# Reshaping a nanobody against the ribonuclease P protein

A phenylalanine projects from a helix of the ribonuclease P protein component from Chromatiales, offering a binder a broad nonpolar ring. Beside it lie a methionine-bearing sheet and several basic side chains.

Target: MPSLAFTRAQRLLKPEQFTRVFRTGRRRGDACFTVIATSGPGPSARLGLAVSKKVSKSAVQRNRIKRLVRESFRKHGADYGKLDIVVMARPGAAGCDNAALTNSIDTLLERTARLCDASRSS

Starting nanobody (VHH): EVQLVESGGGLVQAGGSLRLSCVASGISDDDYYNAWYRQPPGNERDWVATILDERTFYADSVKGRFTVSRDNAKNTLYLQMNSLEPEDTATYYCWDILDNIWGQGTLVTVSS

This is the structural model for those sequences.
């Protein structure tokens, strides 16, 4: 089974990693998420997450949102190339069921990756 | 519609302190994803600090001297700047990362 795990090397953890994505990245969003991504220096895509207590005061709900985002990234991350990606939950995410969240994040990750790829081609 | 307004800039002597404020106005949810940037005269805009909910990040040049915080009841972002140096002279901007909104800036001048 190829690596579908979400390893430490696939995480954005350091301040400069987040800052670079915010400064240079391309953005897509809907009611549930904002996704920002830019070319990364590593061998594969990396993911940073932010799910504020403003989205939900329930740790269970915040963890649910985080898990669905990580699962989408785990399943599809090899398709994105060498991107550094930050996903930020918006207040609307708390009102969405698992299917809606999954559809949202799958769509946004794909669209953002295509946007970054188009930028490199031009 | 949504606007960010910085305040608290001014002239201060080296070694002094200032606290900058950034107030969001208009139709905006309270947002925990903010940053401070600064633009020294004649230079490009440099990152200073970021707050992502409860996580705070700082540029090396300000770490230990500057503190970013937020008062959610007042919908206000703060930057506490201590032990100021002439190199901190710049226009300081706040940024709403989620909605990609910048304030107009507030000038800080640090004299030697």
């Amino acid at each position: 089974m190829p690596s579908l795990a979400f390893t430490r090397a696939q995480r954005l953890l350091k301040p400069e990693q987040f800052t670079r994505v915010f400064r240079t990245g391309r953005r897509r969003g809907d009611a549930c998420f904002t996704v920002i991504a830019t070319s990364g220096p590593g061998p594969s895509a990396r993911l940073g997450l932010a799910v504020s207590k403003k989205v939900s005061k329930s740790a269970v709900q915040r963890n649910r949102i985080k898990r669905l985002v990580r699962e989408s990234f785990r399943k599809h991350g090899a398709d994105y190339g060498k991107l550094d990606i930050v996903v930020m939950a918006r207040p609307g995410a708390a009102g969405c069921d698992n299917a809606a969240l999954t559809n949202s994040i799958d769509t946004l990750l794909e669209r953002t990756a295509r946007l970054c790829d188009a930028s490199r081609s031009s | 519609e949504v606007q960010l307004v910085e305040s608290g800039g001014g002239l201060v002597q080296a070694g002094g302190s200032l606290r900058l404020s950034c107030v969001a106005s208009g139709i905006s949810d309270d947002d925990y994803y903010n940053a401070w940037y600064r633009q020294p005269p004649g230079n490009e805009r440099d990152w200073v600090a970021t707050i992502l909910d409860e996580r705070t990040f700082y540029a090396d040049s300000v770490k230990g001297r500057f503190t970013v915080s937020r008062d959610n009841a007042k919908n206000t972002l703060y930057l506490q700047m201590n032990s100021l140096e002439p190199e901190d002279t710049a226009t300081y901007y706040c940024w709403d990362i989620l909605d990609n909104i910048w304030g107009q800036g507030t000038l800080v001048t640090v004299s030697s």

Numbering runs sequentially along each chain, not by an antibody scheme. Nothing was measured in a lab: every structure and every effect was computed.

Initially, the binder's Leu52, Trp95 and Ile97 gathered around that ring, target Phe22. CDR1 lay by target Ser52 and Lys54, while CDR3 ran between target Arg27 and Arg90. Each mutant was made from, and compared with, the best design so far, called the incumbent.

## D53G, N100W

This mutant was a poorer predicted binder. In CDR2, glycine gave up Asp53's contacts with target Ser52 and Lys53. In CDR3, Trp100 kept contact with target Arg27 and reached Ile36, but binder Ile97 lost its backbone hydrogen bond to Arg27. The extra packing may not have repaid the lost bonds.

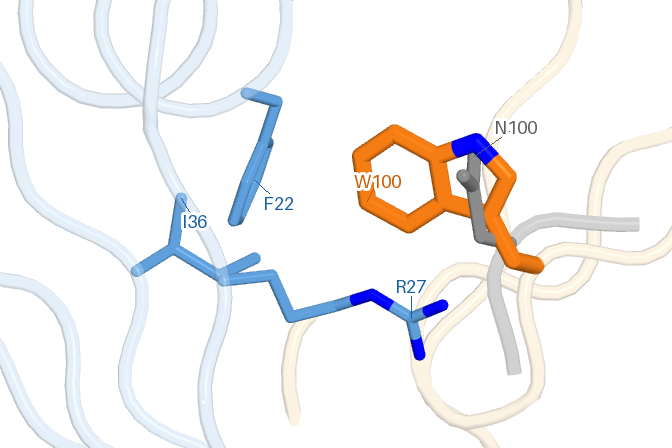
N100W near target Phe22, Arg27 and Ile36, with old side chains gray, new ones orange and target residues blue. Here and below, any dashes link polar atoms that lie close in one sampled model; only those that persist from model to model count as bonds in the text.

## N34D, L98H, D99N

Predicted affinity increased, and all three changes were carried forward. His98 kept leucine's backbone bond to target Arg27 and its packing on Met88 and Arg90, adding hydrogen bonds with Thr34, Ala89 and Arg90. Histidine can both pack and bond, which plausibly suits this partly polar patch. Asn99 surrendered a salt bridge to target Arg90, and position 34 made no steady contact either way. No change was tested alone.

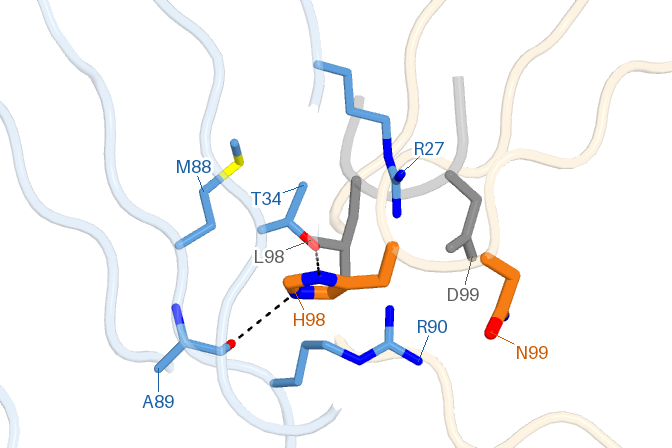
L98H and D99N with target Arg27, Thr34, Met88, Ala89 and Arg90.

## Y32D, Y33F, L52Y

The predicted loss was large, and no reliable complex emerged. Binder Tyr32 had rested on target Lys54, Tyr33 had bonded to the backbone of target Ala50 and Ser52, and Leu52 had touched target Phe22. Phenylalanine lacks tyrosine's hydroxyl and Tyr52 adds bulk, but the cause remained unresolved.

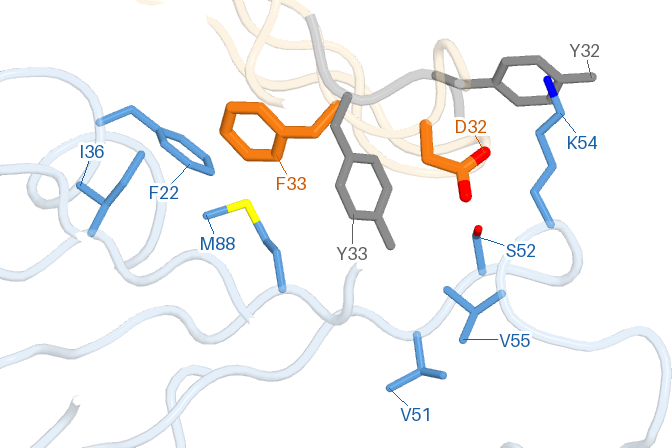
Y33F and Y32D, overlaid on the earlier pose, near target Phe22, Ser52, Lys54 and Met88.

## R55F, Y58D, I97L

This mutant ranked far lower, its placement uncertain. Binder Arg55 had hydrogen-bonded to the target Leu49 backbone, which a phenyl ring cannot do. Ile97 had engaged target Arg27 and Met88, where leucine's different branching might fit less well. Tyr58 had only grazed target Thr19.

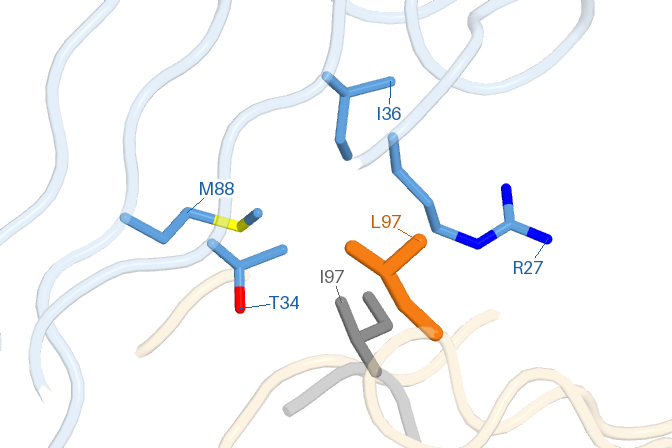
I97L among target Arg27, Thr34, Ile36 and Met88.

## Y32N, N100D

These changes were expected to enhance affinity, and the mutant became the incumbent. Asn32 replaced packing on target Lys54 with a hydrogen bond, and binder Asp53 gained one to target Ser52. Asp100 still lay against target Arg27; its negative charge may suit that neighbor, although no salt bridge appeared.

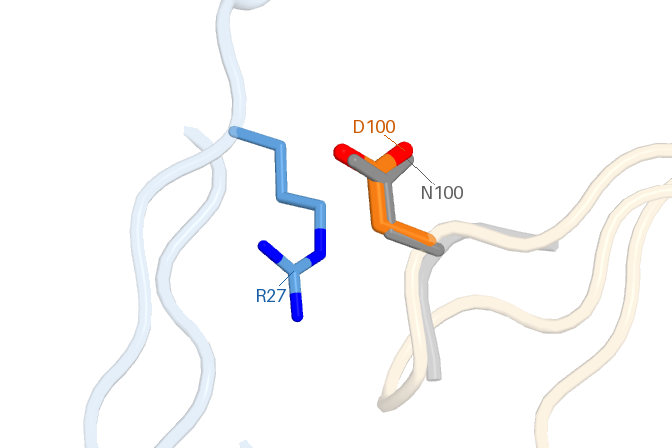
N100D beside target Arg27.

## D29Y, D31E, T50S

Predicted affinity fell sharply. Tyr29 remained peripheral, and Glu31 touched target Lys54 as aspartate had. Serine, lacking threonine's methyl, lost position 50's contact with target Phe22, while binder Tyr33 slipped off target Ala50 and Ser52. That methyl may help seat the binder.

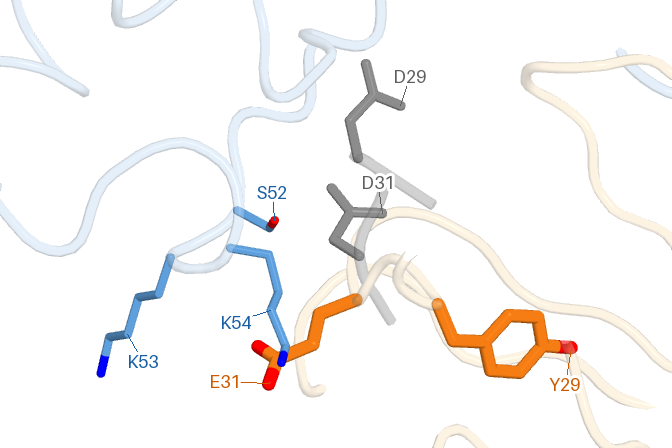
D31E and D29Y near target Ser52, Lys53 and Lys54, with the old binder overlaid on the new pose.

## D30W, T50V, Y58A

The result was a much poorer predicted binder. Trp30 found little to touch, and Ala58 lost a marginal contact with target Thr19. Val50 only brushed target Phe22, which binder Trp47 and Phe57 also left. Valine retains a methyl, so threonine's hydroxyl may matter too.

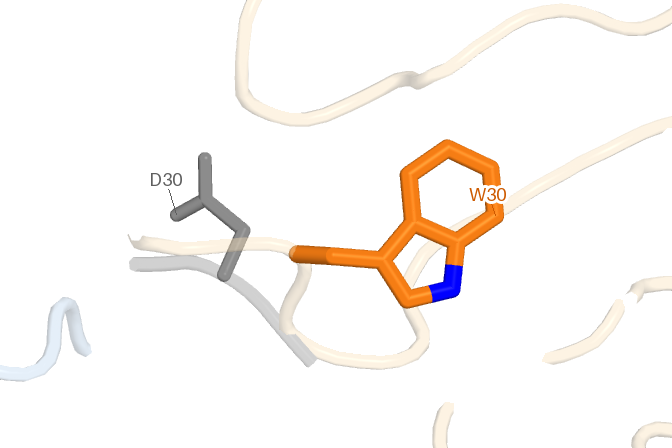
D30W, with the old binder overlaid on the new pose and no target residue close enough to draw.

## D30Y, W95Q, I97E

A large predicted loss followed. Trp95 had covered target Arg27 and Ile36, whereas glutamine held nothing steadily. Glu97 lost isoleucine's backbone bond to target Arg27 and its packing on Met88, and Tyr30 made no lasting contact. Polar side chains probably serve this nonpolar stretch of sheet poorly.

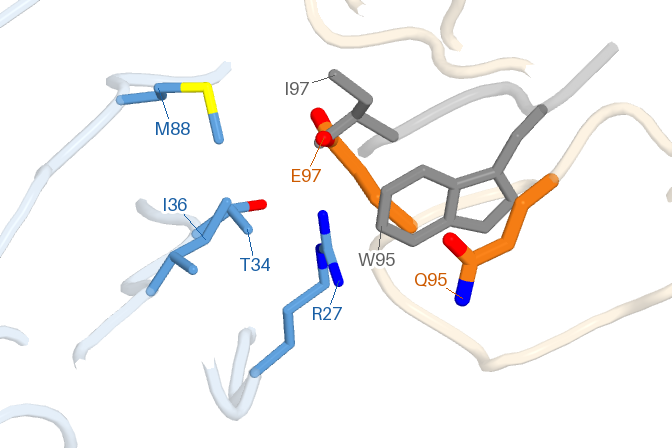
I97E and W95Q facing target Arg27, Thr34, Ile36 and Met88.

## D30Y, N99D

This pair was expected to reduce affinity greatly. Yet Tyr30 gained a backbone bond to target Lys54, and Asp99 turned a hydrogen bond with target Arg90 into a salt bridge. Binder Asp53 lost its bond to target Ser52, but the contacts hardly explain so large a drop.

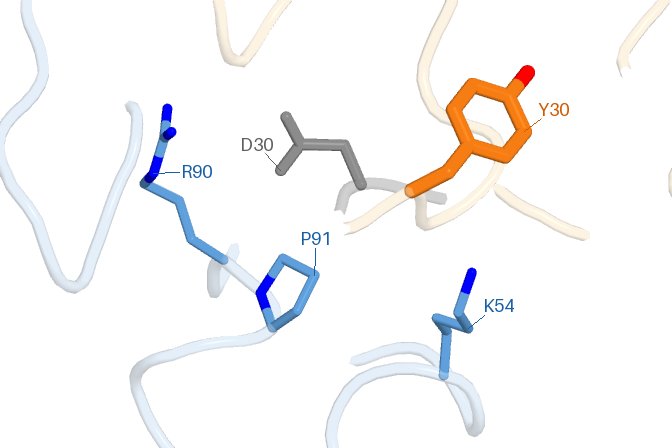
D30Y near target Lys54, Arg90 and Pro91.

## F57W, D100T

The mutant ranked much lower and had no dependable pose. Binder Phe57 had nestled against Pro15, Phe18 and Phe22 on the target helix, where tryptophan may be too large. Thr100 also removed a negative charge beside target Arg27.

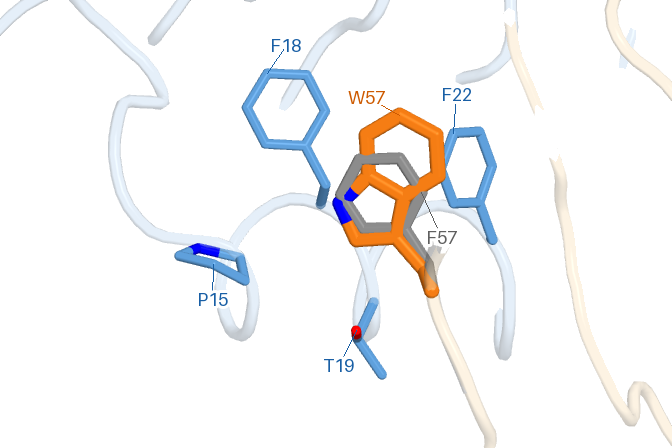
F57W, overlaid on the earlier pose, against target Pro15, Phe18, Thr19 and Phe22.

## I97V, D100G

Predicted affinity decreased steeply. Val97 still reached target Met88 but lost the backbone bond to Arg27, which Gly100 scarcely touched. Binder Asp53 and Arg55 lost their hydrogen bonds as well. Trimming CDR3 may have loosened the wider interface.

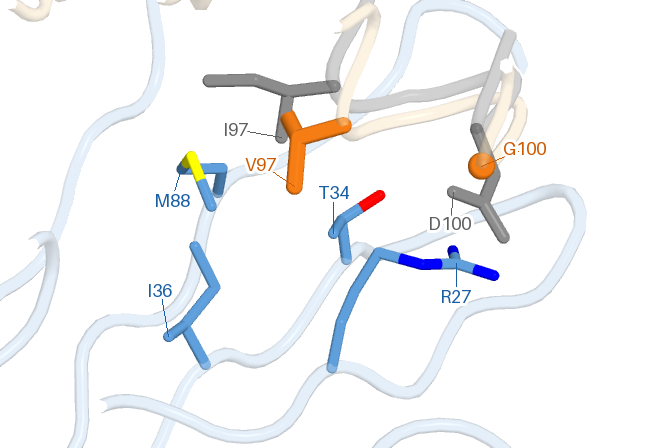
I97V and D100G with target Arg27, Thr34, Ile36 and Met88.

## D53N, R55K, F57L

These CDR2 changes brought a large predicted loss, with no trustworthy model of the complex. Asp53 had bonded to target Ser52, Arg55 to the target Leu49 backbone, and Phe57 had covered the helix. Though conservative, the swaps removed a charge, a guanidinium group and an aromatic ring together.

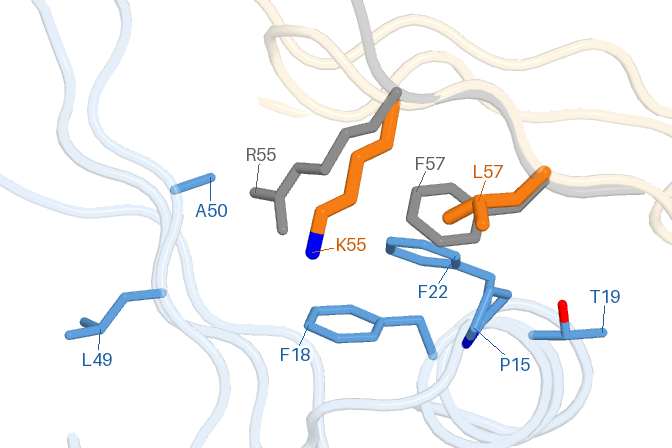
F57L and R55K, overlaid on the earlier pose, near target Phe18, Phe22, Leu49 and Ala50.

## Y33L, L52K

This was a far poorer predicted binder, and its position was unresolved. Leucine could not supply Tyr33's hydroxyl near target Ser52. Lysine put a positive charge where binder Leu52 had met target Phe22, probably an unwelcome one on this basic protein.

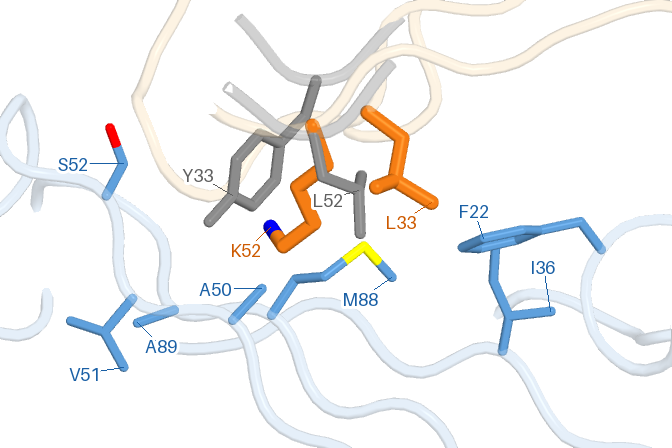
Y33L and L52K, overlaid on the earlier pose, near target Phe22, Ala50, Ser52 and Met88.

## T50S, F57W

Predicted affinity dropped heavily, and no convincing pose was found. Both original residues had touched target Phe22. Each substitution had already appeared in a lower-ranking mutant, suggesting a tight fit around the ring, though neither was isolated.

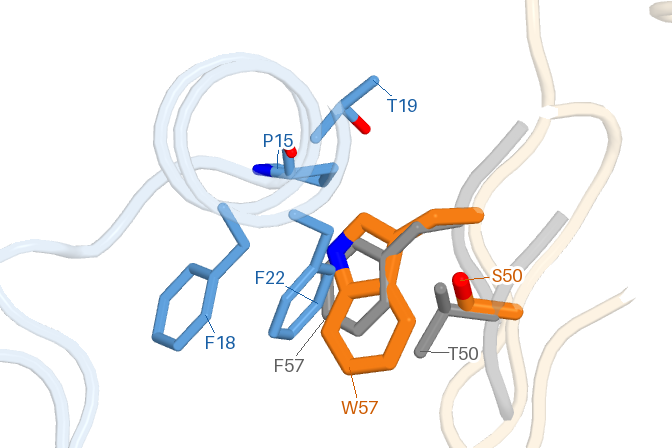
F57W and T50S by target Pro15, Phe18, Thr19 and Phe22.

## D31N, Y33V

This mutant gave a predicted gain and became the incumbent. Val33 kept only target Met88 among tyrosine's partners, and Asn31 eased away from target Lys54. Binder Leu52 shifted from target Phe22 onto Ala50 and Met88, perhaps using the vacated room, and Asp30 reached target Pro91. Tyr33 was therefore dispensable here; the earlier losses with Y33F and Y33L may have owed more to the accompanying changes, which both times replaced Leu52.

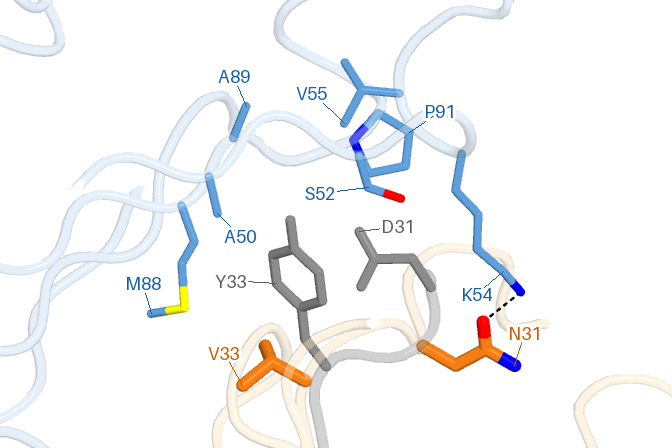
Y33V and D31N near target Ala50, Ser52, Lys54, Met88 and Pro91.

## D30N, D53R, Y58L

The mutant ranked lower. Asp30 had by now formed a salt bridge with target Arg90, and neutral asparagine lost both this and the Pro91 contact. Arg53 lay against target Ala50 and Ser52 without aspartate's hydrogen bond, while position 58 stayed marginal. Losing two acids probably weakened attraction to the basic surface.

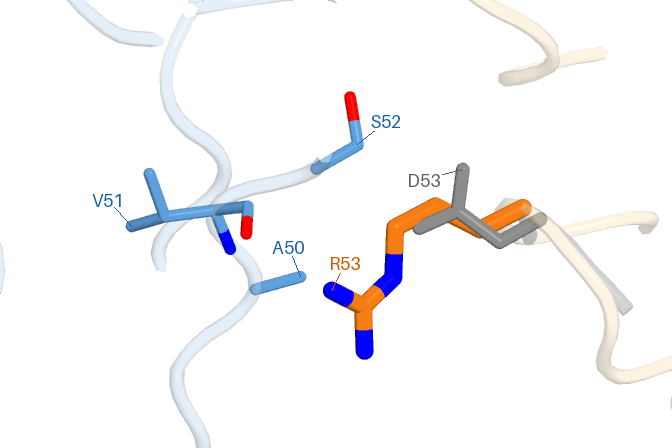
D53R beside target Ala50, Val51 and Ser52.

## N31E, D100G

These changes were expected to reduce affinity substantially. Glu31, unlike asparagine, formed a salt bridge with target Arg90 and touched Pro91, but Gly100 again largely let go of target Arg27. Both mutants carrying D100G fared badly, hinting that this side chain matters.

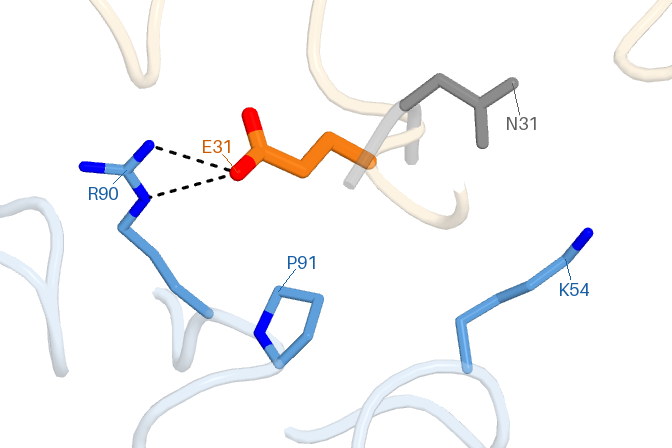
N31E near target Lys54, Arg90 and Pro91.

## D30L, T50Q, N99K

The predicted loss was large. Leu30 kept target Pro91 but not the Arg90 salt bridge, and Lys99 lost asparagine's hydrogen bond to that same arginine, possibly through charge repulsion. Gln50 still touched target Phe22.

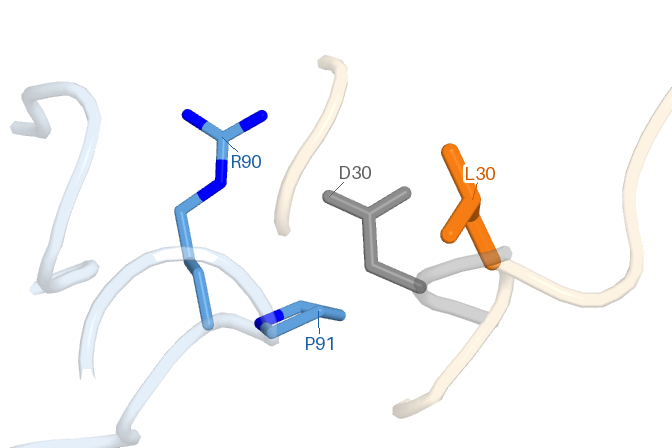
D30L beside target Arg90 and Pro91.

## What the predictions favor

The best design carried D31N, Y32N, Y33V, N34D, L98H, D99N and N100D. It was a far better predicted binder than the start, with a confidently modelled interface.

Final sequence: EVQLVESGGGLVQAGGSLRLSCVASGISDDNNVDAWYRQPPGNERDWVATILDERTFYADSVKGRFTVSRDNAKNTLYLQMNSLEPEDTATYYCWDIHNDIWGQGTLVTVSS

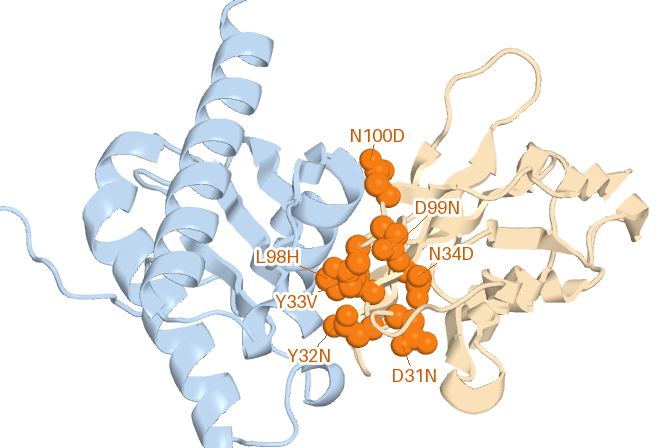
The final complex, target pale blue and binder pale orange, with side chains differing from the start as orange spheres.

Because changes always came in groups, these preferences are inferences. Against the target helix around Phe22, the predictions favor the binder's Trp47, Thr50 and Phe57, with their sizes preserved. Over the target sheet, they favor aliphatic side chains: Val33 and Leu52 on Met88, and Ile97 on Ile36.

Along target Arg27, they favor packing from Trp95 and Asp100 and backbone bonds from Ile97 and His98, whose position rewards a residue able to both pack and bond. Target Arg90 is best met by the binder's acidic Asp30, His98 and neutral Asn99, and target Ser52 by Asp53.

The predictions argue against added positive charge, glycine at 53 or 100, bulky residues at 30, and polar replacements at 95 and 97. A new salt bridge was no guarantee: both mutants whose substituted residue formed one with target Arg90 ranked far lower.